The target was the proteasome lid subunit RPN8/RPN11 from Actinomadura.

Target sequence, possibly a single domain of the protein: MLTIERAIVDKIIAHARADHPDEACGIVAGPEGSDRPARFIPMTNAERSPTYHSFDNDEWFRVANEMFDNDEEMIVHYHSHTSTEAYPSRTDLDYLRSSLADPRVHRVIVSTQAPDEVEFRSYLLVDGEPVEEEVQIVESYG

Starting nanobody (VHH), numbered sequentially along the chain: EVQLVESGGGVVQPGGSLRLSCVASRIPVGAFTMAWYRQTPGNQRDWLATIYPSGITNYADSVKGRFTVSRDNAKNTVYLQMNSLRPEDTALYYCRDNYFDYWGQGTLVTVSS

In silico complex, binder last:
Amino acid sequence: MLTIERAIVDKIIAHARADHPDEACGIVAGPEGSDRPARFIPMTNAERSPTYHSFDNDEWFRVANEMFDNDEEMIVHYHSHTSTEAYPSRTDLDYLRSSLADPRVHRVIVSTQAPDEVEFRSYLLVDGEPVEEEVQIVESYG
Amino acid sequence: EVQLVESGGGVVQPGGSLRLSCVASRIPVGAFTMAWYRQTPGNQRDWLATIYPSGITNYADSVKGRFTVSRDNAKNTVYLQMNSLRPEDTALYYCRDNYFDYWGQGTLVTVSS
């Protein structure tokens, strides 16, 4: 289950809408050992691929080092689909089923194919397979 | 620019052990997914083991129980502990960071009787 503040969900959706018809991607970081997405970090999708590896290299270097220095980790990776549903594409599935995808990371896909009906779904690796998980939107982490 | 330098390869008898090291520059090894691969002549590189930023590890079936991946963030180093080595483990061993698809030069492991 992904528990996430509405303010962060709104930022992810806003980024996806703003970049439409180009695909958006980014990260929500949180404290190391936490399951609390706390810091929204929109990223440049350098290759128009909905995978973790499509971030601009210099931007990702900077963000990854900043997170490490601040005792943060990636809690959520998100990207958008502009012409398909919020379901992993073949490329997404190939990456998620590889040895390279961190099973700790919540994988959010947002679909902007229907601008008035934006889908927001989350997936987590269970025994090496991406499985849709429940999303619990909260006003604050209490 | 990321640089990865593997070391610790050598000649060892069957049943022996080696520890490989991969020293990284420009990135903390704890911030990126790091993996070990090996290659024999004329074949593709085979994935062996991964350590994620979260600390979770994963292994190919062929090496589970014999190989252990670990890291030391203070030394910015990833390790591959290889136990119960077999002649079929003879290969060039590579460290890889999964983001930039950068490979080191490799370190040669020869297992021979």

All structures and outcomes here were computed predictions, and none was checked at the bench.

## Mutant 1: T33R

The first template was the starting nanobody, in which T33 of CDR1 only grazed the target's L100. With T33R engineered in, the target was predicted to find it a far looser partner. No reliable pose emerged, so there were no new contacts to inspect. A long, charged arginine may have been hard to accommodate beside a hydrophobic leucine. T33 stayed.

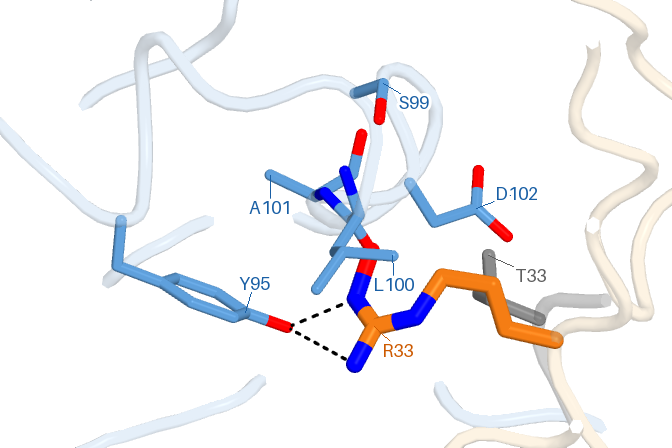
T33R beside the target's S99, L100 and A101, with the old side chain in gray, the new one in orange and target residues in blue. Only one of the repeated predictions is pictured each time, with dashes for its possible hydrogen bonds; a bond that most other predictions lack is treated as absent in the text.

## Mutant 2: G30Y

G30, also in CDR1, made only glancing contact with the target's F68. Variant G30Y came out as strongly affinity-lowering in the prediction and was dropped. Its placement on the target was also uncertain. Glycine takes little room and permits unusual backbone angles, and the loop may have needed either property.

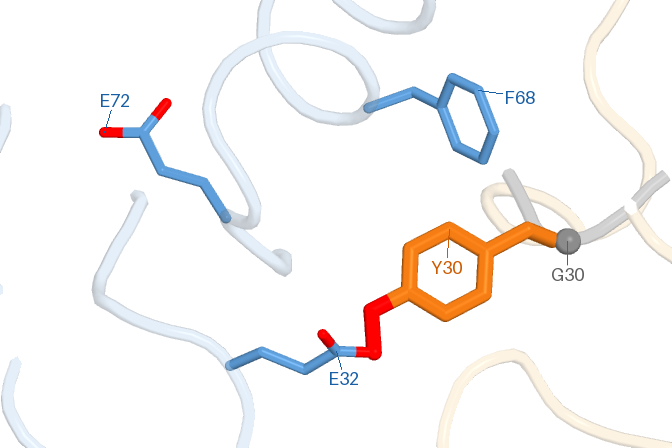
G30Y with the target's E32, F68 and E72.

## Mutant 3: A31W

Next door in the binder, A31 rested its methyl group on the target's F68. The computed ranking placed A31W far below the template, which was kept. There was no dependable complex to examine, but one possibility was that the loop fitted closely around alanine and could not keep that arrangement with tryptophan.

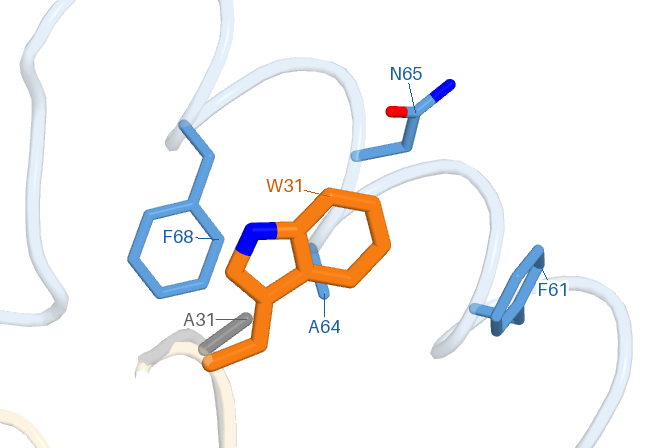
A31W with the target's F61, A64, N65 and F68.

## Mutant 4: G30W

This substitution put tryptophan at the binder's G30, on the fringe of the target's F68. Once G30W was introduced, the nanobody became a much weaker binder in the prediction, so glycine stayed. As with tyrosine, no convincing pose was found. Having a target phenylalanine nearby apparently did not make this a good place for another ring.

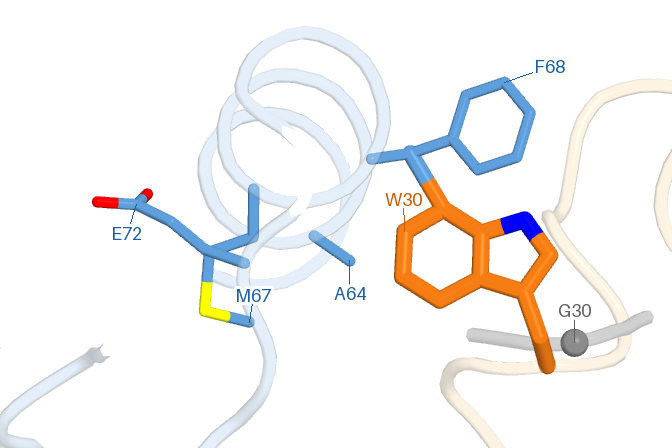
G30W with the target's A64, M67, F68 and E72.

## Mutant 5: T50N

T50 in CDR2 lightly brushed the target's S99. With T50N built in, the target was expected to find the nanobody a looser partner, and the template stood.

N50 packed against target L100, and some contacts appeared elsewhere, including a hydrogen bond from binder T33 to the L100 backbone. However, binder W47 and Y52 both stopped packing on target S99, and Y52 lost its hydrogen bond to that residue's backbone. The disturbed hold on S99 probably outweighed the gains.

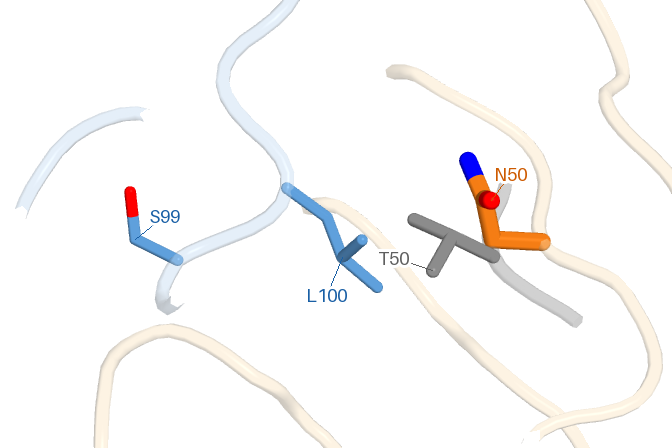
T50N with the target's S99 and L100.

## Mutant 6: G30M

Here the binder's G30, barely within reach of target F68, became a flexible, hydrophobic methionine. Variant G30M was predicted to be affinity-lowering, though less severely than the aromatic versions, and was set aside.

M30 did pack on F68, but binder A31 lost its own contact with that ring, and Y99 in CDR3 came away from target N57. The new side chain seemed to displace an existing contact. Taken together, the substitutions here suggested that the loop sat best with no side chain at 30.

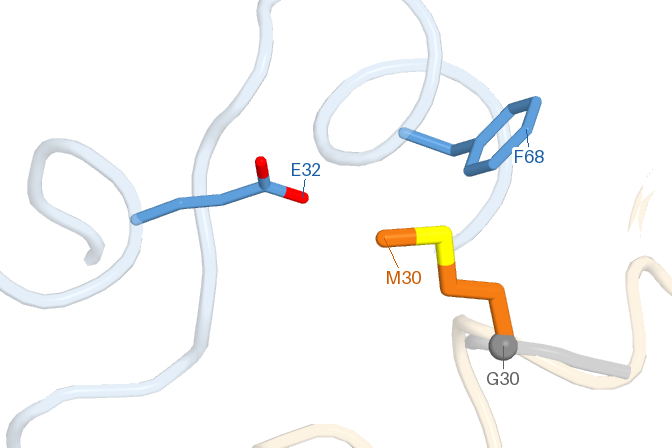
G30M with the target's E32 and F68.

## Mutant 7: S54L

S54 in CDR2 hydrogen-bonded to the target's D102 through both backbone and side chain, and lay against R104. S54L landed below the template in predicted binding and was not kept.

Leucine gave up the bonds to D102 and packed on target E32, E73 and R104, while binder Y52 lost its packing on S99 and I56 left P103. A greasy side chain among charged residues was probably poor compensation for a hydroxyl paired with an aspartate.

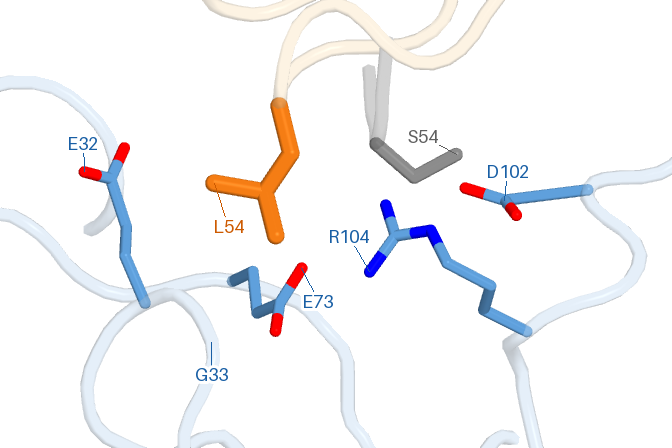
S54L with the target's E32, E73, D102 and R104.

## Mutant 8: P28R

P28 in CDR1 lay against N65 and F68 on the target's helical face. Once P28R was introduced, the nanobody became a tighter binder by prediction, and this mutant became the template.

R28 kept both packing contacts, hydrogen-bonded to the side chain and backbone of N65, and formed a salt bridge with target D69. Arginine likely suited the spot because its hydrocarbon stem could replace proline's packing while its charged tip reached polar partners. That apparently outweighed some losses elsewhere, including binder S54's backbone bond to D102 and N98's packing on L100.

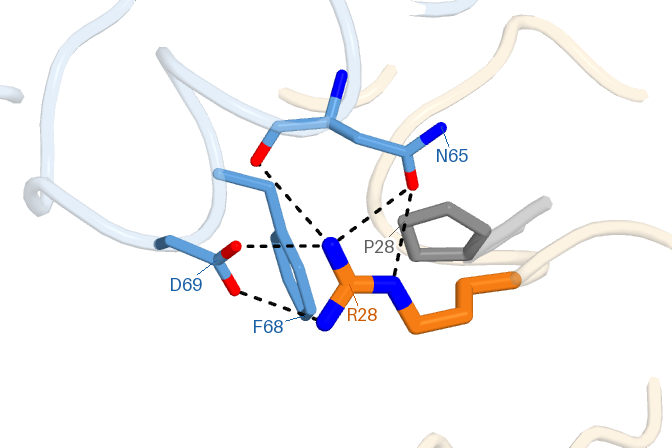
P28R with the target's N65, F68 and D69.

## Mutant 9: A31S

On the P28R template, A31S added just a hydroxyl to the alanine touching target F68. The target was predicted to find this mutant a far looser partner, so A31 was retained.

S31 left F68 for target A64, packing on it and bonding to its backbone. Binder R28 lost its packing on N65 and its bond to the N65 backbone, and binder F32 lost target F61, which I27 now touched. CDR1 appeared to have shifted. Since serine is small, bulk alone could not explain the sensitivity of this position.

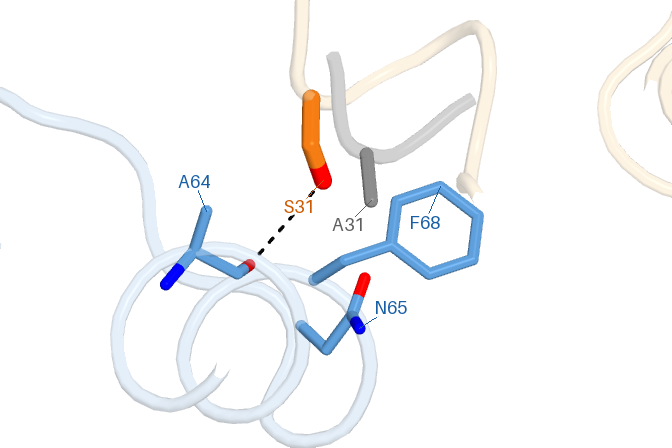
A31S with the target's A64, N65 and F68.

## Mutant 10: I56K

I56 in CDR2 packed against the target's R104. Variant I56K was computed to be roughly affinity-preserving, and the template did not change. Lysine packed on R104 too, and binder F100 picked up target N57. Presumably lysine's methylenes could stand in for isoleucine while its charge stayed clear of the arginine's.

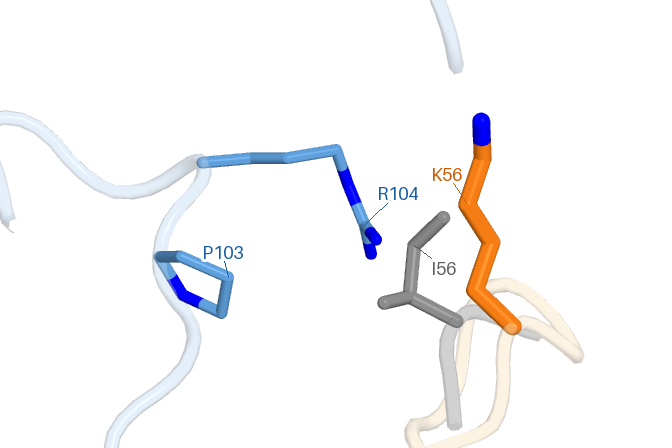
I56K with the target's P103 and R104.

## Mutant 11: A31L

A31L offered a larger aliphatic side chain in place of the binder methyl that touched target F68. The prediction put it far below the template, and it was discarded.

L31 packed on both A64 and F68 of the target, and binder N98 gained contacts with target Y95 and L100. Yet R28 and F32 suffered the same losses as with serine, and I27 again met F61. Extra hydrophobic contact did not seem to pay for reseating the loop.

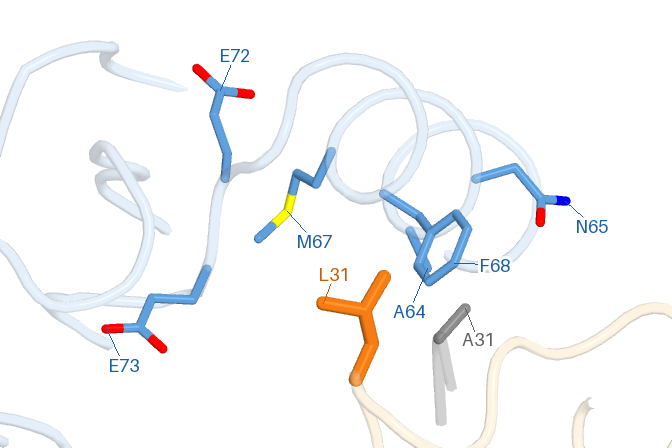
A31L with the target's A64, N65 and F68.

## Mutant 12: Y52K

The binder's Y52, in CDR2, lay across the target loop from L100 to P103 and hydrogen-bonded to the backbone of S99 and A101. Once Y52K was introduced, predicted binding became much weaker, and the template was kept. The complex could not be placed with confidence. A thin, charged lysine probably could not replace the broad surface of the ring, even with the acidic target D102 nearby.

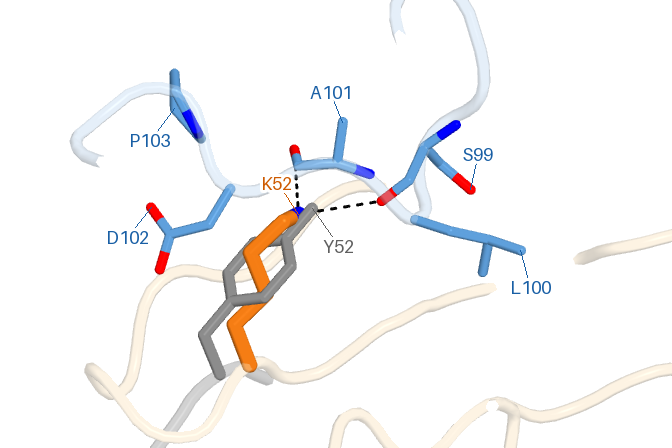
Y52K with the target loop from S99 to P103.

## Mutant 13: Y52F

Y52F kept the ring that covered target L100 to P103 but removed the hydroxyl from a residue bonded to the S99 and A101 backbone. With this substitution, the target was predicted to find the nanobody a tighter partner. The template became P28R+Y52F.

F52 made neither hydrogen bond but preserved the packing along L100, A101, D102 and P103. In CDR3, N98 regained target L100, Y99 bonded to the backbone of target F55, and F100 packed on target N57. Read alongside lysine, this suggested that the ring was what mattered. The hydroxyl's bonds may not have repaid the cost of taking it out of water.

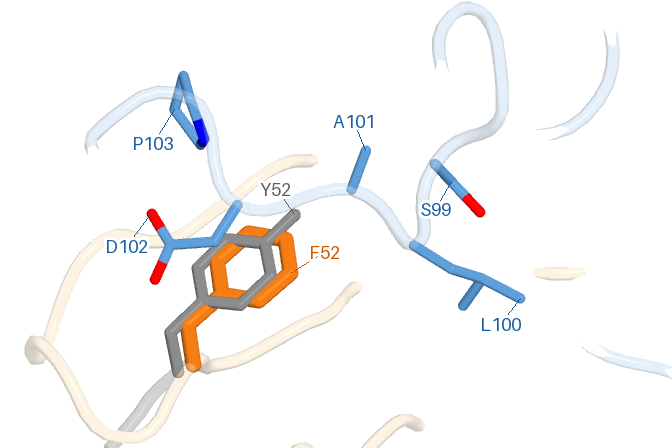
Y52F with the target's S99, L100, A101, D102 and P103.

## Mutant 14: N98I

N98 in CDR3 set a polar amide against the target's L100. Variant N98I was predicted to be affinity-enhancing and was carried forward, making the template P28R+Y52F+N98I.

I98 packed on the same leucine, and a hydrogen bond to the target's S99 backbone passed from binder T50 to N58. The likeliest explanation was a better chemical match, since isoleucine could cover a hydrophobic side chain without burying an amide.

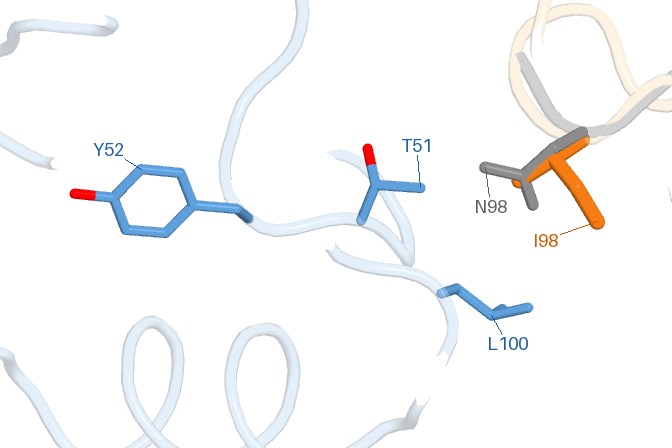
N98I with the target's T51, Y52 and L100.

## Mutant 15: F100H

The binder's F100, in CDR3, packed on N57, W60 and F61 of the target's helical face. In computed binding, F100H fell below the template, so phenylalanine stayed. H100 still touched N57 and F61, but both it and binder F32 lost contact with W60. The smaller, more polar ring probably filled this aromatic cluster less well.

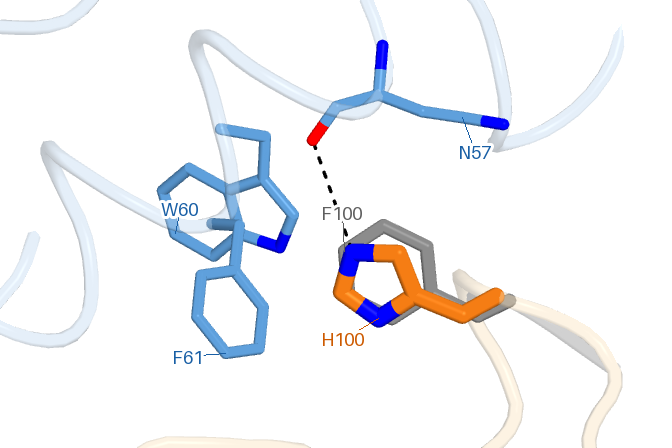
F100H with the target's N57, W60 and F61.

## Mutant 16: A31E

This substitution replaced the binder's A31, still resting on target F68, with an acidic side chain. Once A31E was introduced, the nanobody became a far weaker binder in the prediction, and the template stood.

E31 packed on F68 but brought its negative charge close to target E32. Repulsion may have contributed, although R28 and F32 also lost the same contacts as with serine and leucine. The shared pattern pointed to a loop arrangement that depended on alanine.

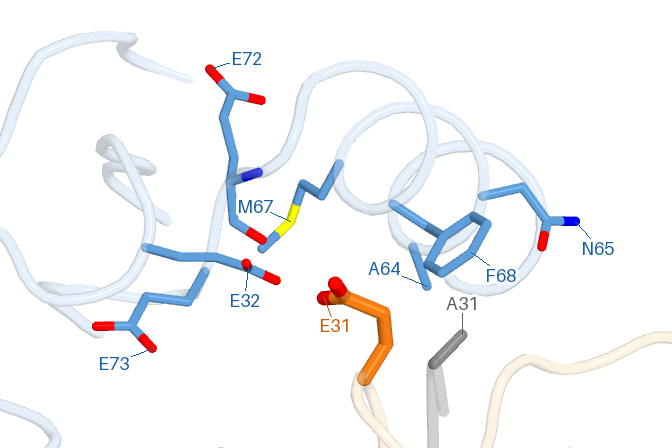
A31E with the target's E32, A64, N65 and F68.

## The design and its interface

The best design overall was P28R+Y52F+N98I, predicted to bind far better than the starting nanobody and with a confidently modelled interface.

Final sequence: EVQLVESGGGVVQPGGSLRLSCVASRIRVGAFTMAWYRQTPGNQRDWLATIFPSGITNYADSVKGRFTVSRDNAKNTVYLQMNSLRPEDTALYYCRDIYFDYWGQGTLVTVSS

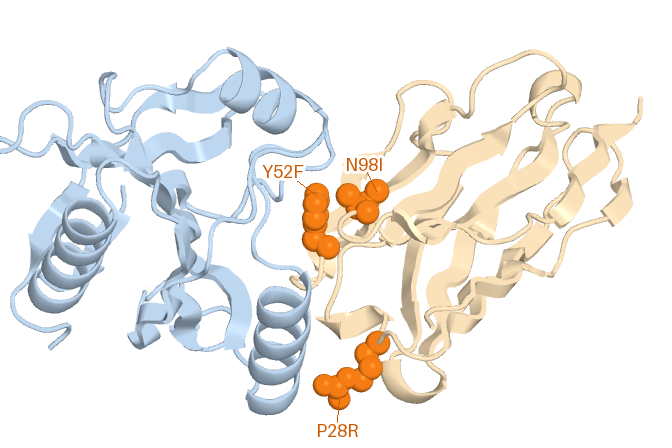
The whole final complex, with the target in pale blue, the binder in pale orange and the side chains changed by P28R+Y52F+N98I as orange spheres.

The predictions favored a binder that held two parts of this target. On the helical face, they favored arginine at binder position 28 to reach target N65 and D69, alanine at 31 against F68, and glycine at 30. Binder F32, Y99 and F100 supplied aromatic packing around target W60, with F32 and F100 also covering F61.

On the target loop from S99 to R104, they favored phenylalanine at binder position 52, hydrophobic isoleucine at 98 against L100, and a small hydrogen-bonding serine at 54 for D102. Binder W47 and N58 held target S99, while position 56 accepted either isoleucine or lysine.

The predictions argued against every replacement tried at binder positions 30 and 31, and against positive charge at 33 or 52, asparagine at 50, leucine at 54 and histidine at 100. The gains came from improving the chemistry of positions that already packed on the target, whereas enlarging residues that only grazed it consistently lowered predicted binding.